# Mutating an antibody Fv against an ANTAR domain-containing protein

Target, an ANTAR domain-containing protein: MTAHEDIRDPSVERDQLRRAMETLPVIEQAKGMLMVLRGWSAEQAFAALKSISQHTNVKLHDVATVIVASGSHVEPPLPDPEAVRAVLDETRRSVLGSSFGE

Starting Fv, with VH and VL each numbered sequentially: VH: EVQLQQSGPDLVKPGASVKISCKTSGYTFTDYDMHWVKQSHGKSLEWIGGIYPKNGETSYNQKFKDKATMTVDKSSSTGYMELRSLTSEDSAVYYCTRVRKPRKSSYILAYWGQGTLVTVSS VL: DIQMTQTTSSLSASLGDRVTITCSASQGIFGFLNWYQQKPDGTVKLLIYYKKQLASGVPSRFSGSGSGTDYSLTISNLEPEDIATYYCQQGYSTSLTFGGGTKLEIK

Predicted starting complex, target first:
Amino acid sequence: MTAHEDIRDPSVERDQLRRAMETLPVIEQAKGMLMVLRGWSAEQAFAALKSISQHTNVKLHDVATVIVASGSHVEPPLPDPEAVRAVLDETRRSVLGSSFGE
Amino acid sequence: EVQLQQSGPDLVKPGASVKISCKTSGYTFTDYDMHWVKQSHGKSLEWIGGIYPKNGETSYNQKFKDKATMTVDKSSSTGYMELRSLTSEDSAVYYCTRVRKPRKSSYILAYWGQGTLVTVSS
Amino acid sequence: DIQMTQTTSSLSASLGDRVTITCSASQGIFGFLNWYQQKPDGTVKLLIYYKKQLASGVPSRFSGSGSGTDYSLTISNLEPEDIATYYCQQGYSTSLTFGGGTKLEIK
């Protein structure tokens, strides 16, 4: 990481911002998506992720990965397709929506 | 050596009921969803529904919710599907299937029975 | 319900050919696409799951590809035992649906 690059240059600032977003924990990204979608607090969004994890027996990080991928309309980068489908089904049920599949 | 052995063909009259069995072996029966699929002659496969043998939880295709009833007998590792109020449109081959992994809402039908021909004739 | 379409209902090919069977969905299914082989005697087996993963015991001459709404199954080096009808199936929605099938015949 080159902390001393010219920060006055807008293209350098955009590159630095992009890299920070790429390292943002996927759980925080999923919380943010649920907060916007449902109008939930961060605590409510996190509780929903934990509930989905418990009902599906899928690790919390993987639950978040599926939700972020679905909300971005991309295929989840996970090797277990049954786990992916289980998270999607539970999310539809508990968040009252197929909006993640749109 | 996962095996799903279905009951033999049935010739039945309109208005009657039929119950198809699917006896399983080679795996822990209660851990995997069982699904049922219909194939009418000259037509595609249709998903009827699935059942989780451990607790009997079911999910049905809306088209079949008033036609089919899925049950299990855990002690014999056997699933059942009953079709009621039979008409000629119910004449088909019916398959039981087991999902690939022991997970709710599984959609990958990895093992199939040999099929059961049901013929509804007047 | 998500409709699955296999526009080719029957196709003929010679032994050793490369054959491609296509399948399209009425909406995006995000790779939740399986392929099944049904032999003339009615025996059905899983060939490919999650668009491109080979099921246990399936020869490597079978492969799958696609994304979004459009998917395909390819058989390289066609062999006599590949005479069958091939069905796609989506597992994205809560109600599973199948394509109409593509019957493969050897010339």

All structures and outcomes here were predicted rather than measured, and real binding may differ.

## CDR-H3 and the neighbouring VL loops

Swapping in VH Arg103Lys left the Fv a weaker predicted binder than the starting template. The arginine had formed a salt bridge with target Asp80, hydrogen-bonded to the Thr56 backbone and lain against Glu82, Ala83 and Ala86. Lysine held no stable contact, suggesting that positive charge alone could not reproduce those interactions.

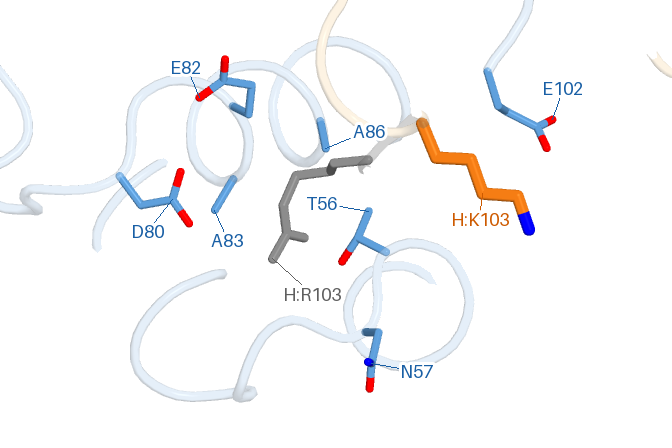
VH Arg103Lys near target Thr56, Asp80 and Glu82, with the old side chain gray, the new one orange and target residues blue. In every panel, a dashed line is a polar contact in that particular model; the description keeps to bonds found in a majority of the models.

The predicted effect of combining VH Lys101Gly with VL Phe30Leu and Gly31Ile was strongly unfavorable. VH Lys101 had paired with target Asp80, VL Phe30 had rested on target His73, and VL Gly31 had grazed target Glu75. The variant could not be placed reliably, so the loss of the salt bridge was only one possible cause.

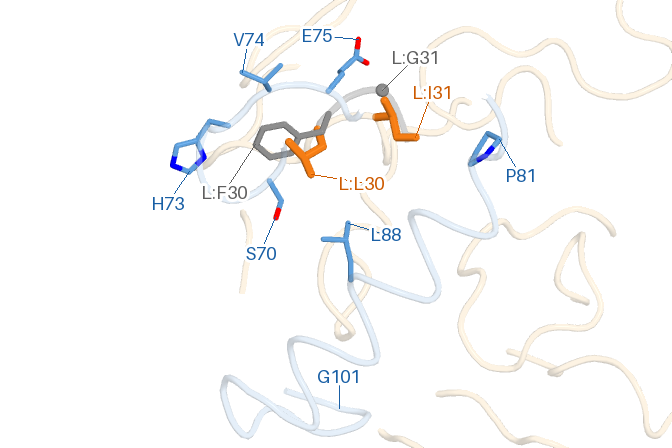
VL Phe30Leu and Gly31Ile near target His73, Val74 and Glu75.

The variant with VH Arg103Trp and Tyr107Met was expected to bind less avidly than the template. Tryptophan only brushed target Thr56, while methionine reduced the tyrosine's packing against target Pro81 and Arg85 to a faint touch on Arg85. Contacts gained by VH Ser106 and VL Phe30 apparently did not compensate.

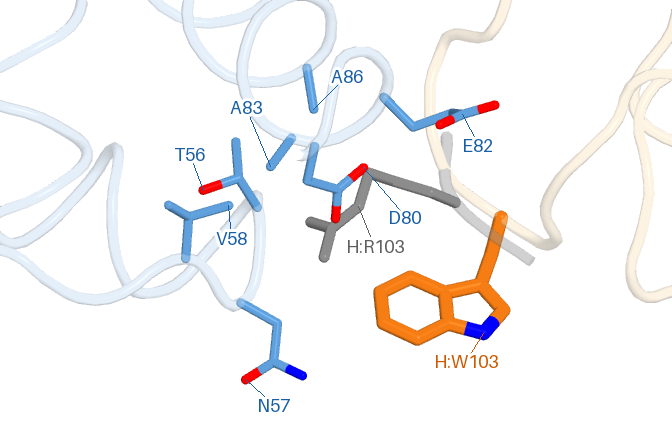
VH Arg103Trp near target Thr56, Asp80 and Glu82.

Introducing VL Tyr49Ser and Gly91Ser weakened predicted binding. The framework tyrosine had covered target Pro81, and the glycine backbone in CDR-L3 had hydrogen-bonded to target Arg85. Losing the ring or crowding that backbone could have mattered, but no dependable complex emerged to distinguish the two.

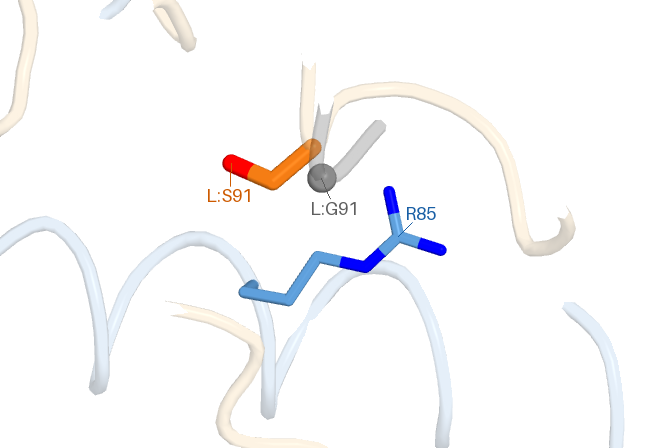
VL Gly91Ser beside target Arg85.

## CDR-L1, CDR-L3 and the tip of CDR-H3

For VL Gly28Gln, the computed effect on binding was favorable, and this variant became the template. Neither residue made steady contact with the target from this CDR-L1 position. Nearby VL Phe30 gained packing against target Val74, hinting at a shift in the loop, though the contacts offered no direct explanation.

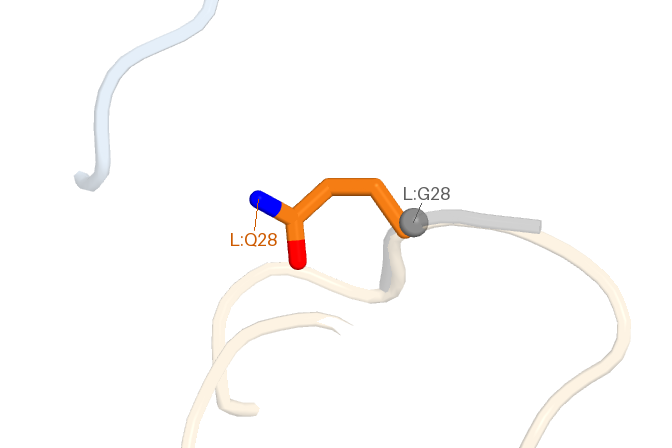
VL Gly28Gln, with no target residue near enough to be drawn.

A variant carrying VH Arg103Lys with VL Phe32Glu and Thr94Asn was predicted to bind far less avidly than the new template. Besides replacing the arginine, this step removed a ring lying against target Pro81, Val84, Arg85 and Leu88, and a threonine hydrogen-bonded to target Arg85 and Asp89. Its placement was uncertain, but a carboxylate plausibly suited the ring's largely nonpolar site poorly.

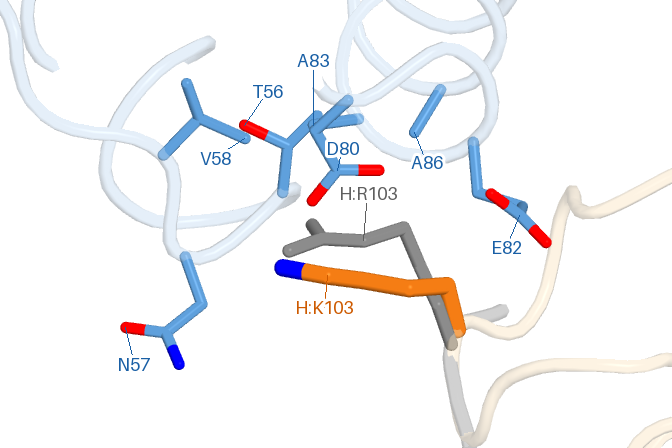
VH Arg103Lys, laid onto the template's pose, near target Thr56, Asp80 and Glu82.

Swapping in VL Phe30Arg, Tyr92Glu and Ser93Asp gave a much weaker predicted binder. The phenylalanine had lain along target His73, Val74 and Glu75, whereas the arginine moved to target Leu88, close to the like charge of target Arg92. Both new acids kept their backbone hydrogen bonds, but the tyrosine's packing against target Leu88 and the bonds from VL Thr94 disappeared. Repulsion and lost packing may both have contributed.

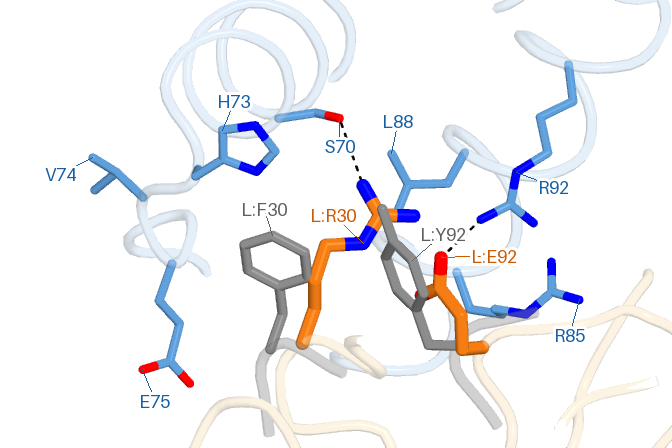
VL Phe30Arg and Tyr92Glu near target His73, Leu88 and Arg92.

The modelled effect of VH Arg103Gln with VL Ser93Ile was strongly unfavorable. Of the arginine's partners, glutamine kept only target Glu82. Isoleucine touched target Glu102 but lost the serine's backbone hydrogen bond to target Arg85, perhaps because its branched side chain distorted CDR-L3. The two contributions could not be separated.

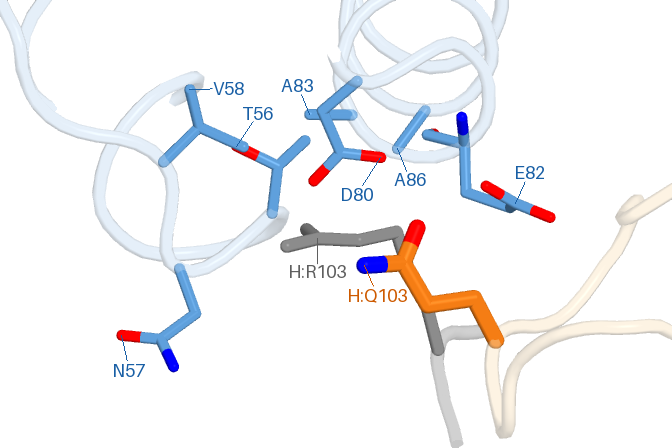
VH Arg103Gln near target Thr56, Glu82 and Ala86.

The variant combining VH Arg103Tyr and Tyr107Arg with VL Tyr92Lys was expected to bind far less avidly than the template. The replaced tyrosines had packed against target Arg85 and Leu88, respectively. No trustworthy arrangement was obtained, although new positive charges near target Arg85 and Arg92 could have been repelled.

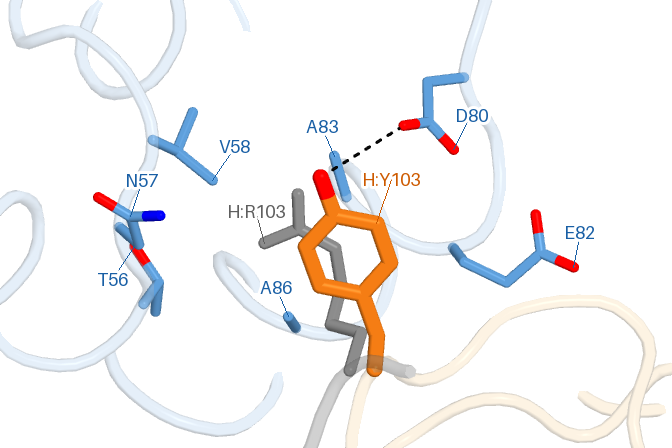
VH Arg103Tyr near target Thr56, Glu82 and Ala83.

Introducing VH Ser105Tyr and VL Lys51Thr left predicted binding much weaker. The serine had hydrogen-bonded to target Arg85 and Asp89, which the bulkier tyrosine scarcely contacted. Threonine gave up the lysine's salt bridge to target Glu75, and the Fv shifted on the target, possibly because two separate polar anchors went at once.

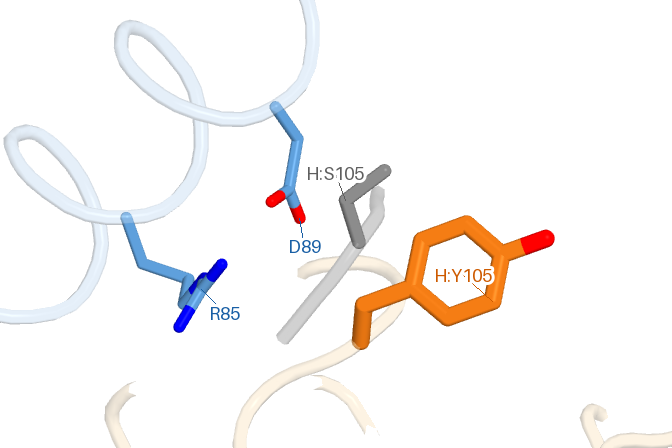
VH Ser105Tyr beside target Arg85 and Asp89.

## Contacts around target His73, Glu82 and Arg85

For VL Phe32Leu with Ser93Gly, the predicted effect on binding was favorable, and both mutations entered the template. Leucine retained target Pro81 and Val84 but released Arg85 and Leu88, while glycine preserved the backbone bond to target Arg85. VL Phe30 spread onto target Ser70 and Pro76, and VH Ile108 moved from target Glu82 to Pro81. Smaller side chains may have let the loops settle differently, outweighing hydrogen bonds lost by VH Ser105 and VL Thr94.

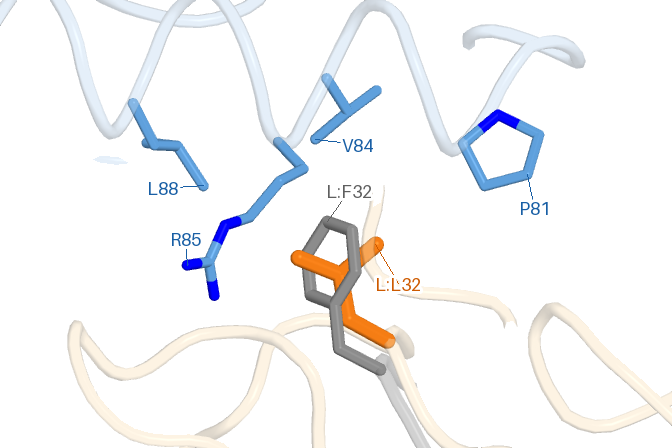
VL Phe32Leu among target Pro81, Val84, Arg85 and Leu88.

The variant with VH Asp33Ala, VH Arg103Gly and VL Phe30Ile was expected to bind more avidly than that template, and replaced it. Isoleucine kept target His73, Val74 and Pro76 while giving up Ser70 and Glu75. VH position 33 had no stable contact before or after, and glycine shed all those of the arginine. However, VH Ser105 gained packing against target Arg85 and Ala86, as did VL Gln28 against target His73.

The arginine was therefore dispensable in this combination. Glycine may have allowed an adjustment of CDR-H3 that larger replacements did not, although no single mutation could be credited.

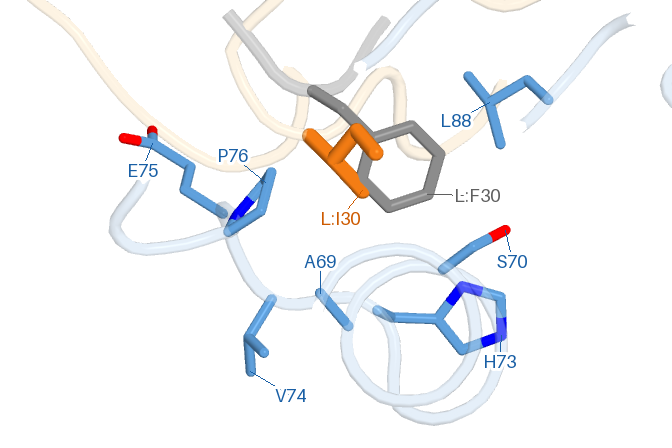
VL Phe30Ile near target His73, Val74 and Pro76.

Swapping in VL Gly93Asp left an about equally good predicted binder, and the template kept its glycine. The backbone bond to target Arg85 persisted, although VL Tyr92 lost its own bond to that residue and VH Ser105 no longer packed against target Asp89. An acid near the target's arginines may have offset these losses.

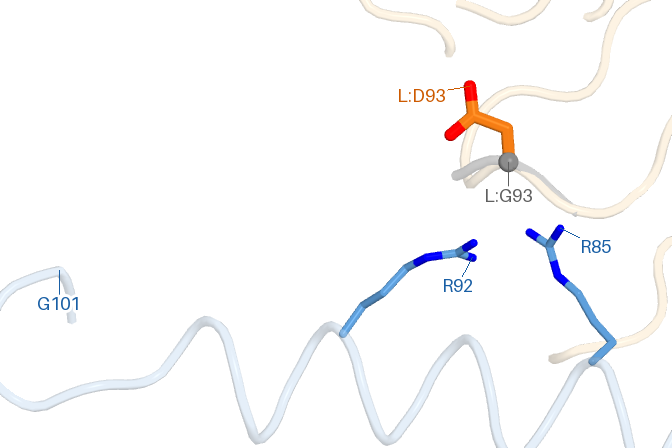
VL Gly93Asp near target Arg85, Arg92 and Gly101.

The computed effect of VL Gly93Thr on binding was unfavorable. Threonine also kept the backbone bond to target Arg85 and incurred the same losses as aspartate, but VH Ser105 additionally lost its hydrogen bond to target Asp89. Branching close to the backbone may have strained this loop, consistent with the earlier isoleucine variant.

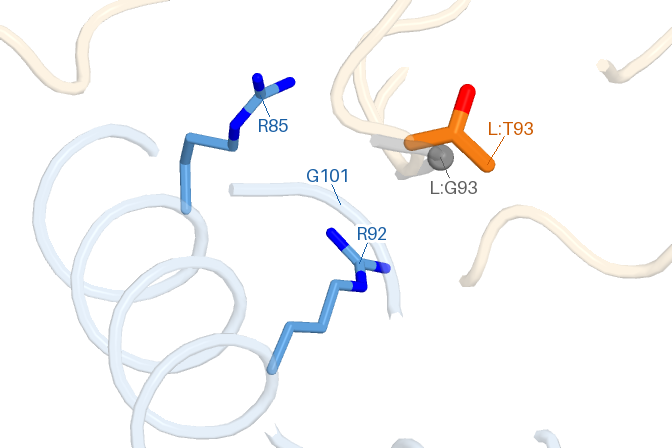
VL Gly93Thr near target Arg85, Arg92 and Gly101.

The variant with VH Arg100Glu and VL Gln28Gly was predicted to bind far less avidly than the template. The charge reversal replaced a salt bridge to target Glu82 with a glancing contact between two acids. The glutamine had by then come to rest on target His73 and hydrogen-bond to its backbone, whereas glycine hardly reached it. Either loss, or both, could have been responsible.

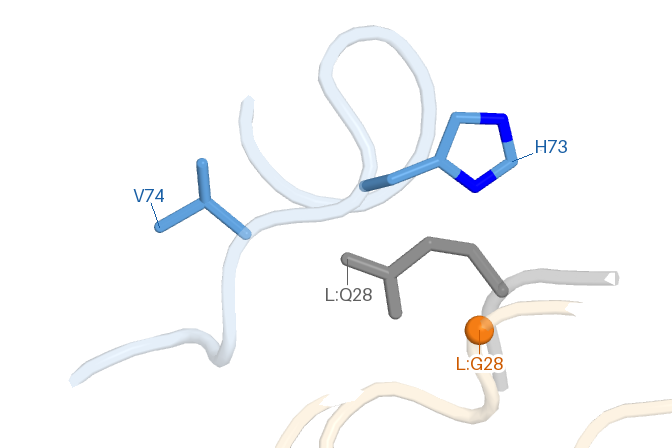
VL Gln28Gly beside target His73 and Val74.

## The whole interface

The best design carried VH Asp33Ala and Arg103Gly with VL Gly28Gln, Phe30Ile, Phe32Leu and Ser93Gly. Its predicted binding was far better than that of the starting Fv, and its interface was modelled with confidence.

Its sequence: VH: EVQLQQSGPDLVKPGASVKISCKTSGYTFTDYAMHWVKQSHGKSLEWIGGIYPKNGETSYNQKFKDKATMTVDKSSSTGYMELRSLTSEDSAVYYCTRVRKPGKSSYILAYWGQGTLVTVSS VL: DIQMTQTTSSLSASLGDRVTITCSASQQIIGLLNWYQQKPDGTVKLLIYYKKQLASGVPSRFSGSGSGTDYSLTISNLEPEDIATYYCQQGYGTSLTFGGGTKLEIK

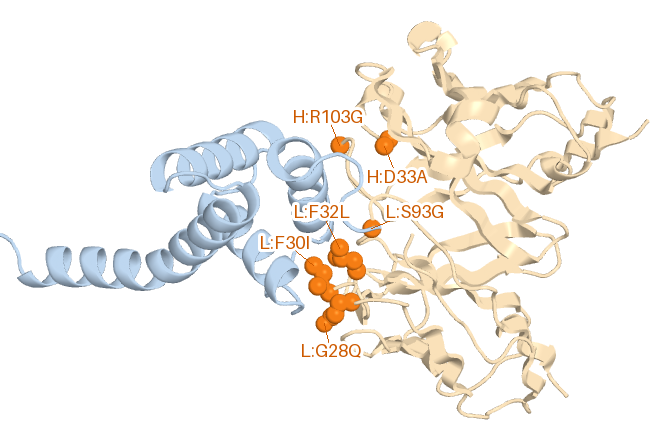
The whole final complex, with the target pale blue, the Fv pale orange and side chains that differ from the start as orange spheres.

The predictions favored positive side chains facing the target's acids: VH Arg100 at target Glu82, VH Lys101 at target Asp80 and VL Lys51 at target Glu75. They also favored aromatic and aliphatic cover for target Pro81 and Val84, supplied by VH Tyr107 and Ile108 and VL Leu32, Tyr49 and Tyr50. The target loop from His73 to Pro76 was served by a hydrogen-bonding VL Gln28 and a hydrophobic VL Ile30.

Around target Arg85, the preference was for backbone hydrogen bonds from VL positions 91 to 94, with glycine at 91, glycine or aspartate at 93, and Tyr92 against target Leu88. A small, polar VH Ser105 suited target Asp89.

The predictions argued against reversing or removing the three anchoring charges, charging hydrophobic contact positions, adding bulk at VH 105 or placing a β-branched residue at VL 93. At VH 103, only designs with arginine or glycine were retained. Most of these preferences came from combined mutations, so they were less certain for any one position.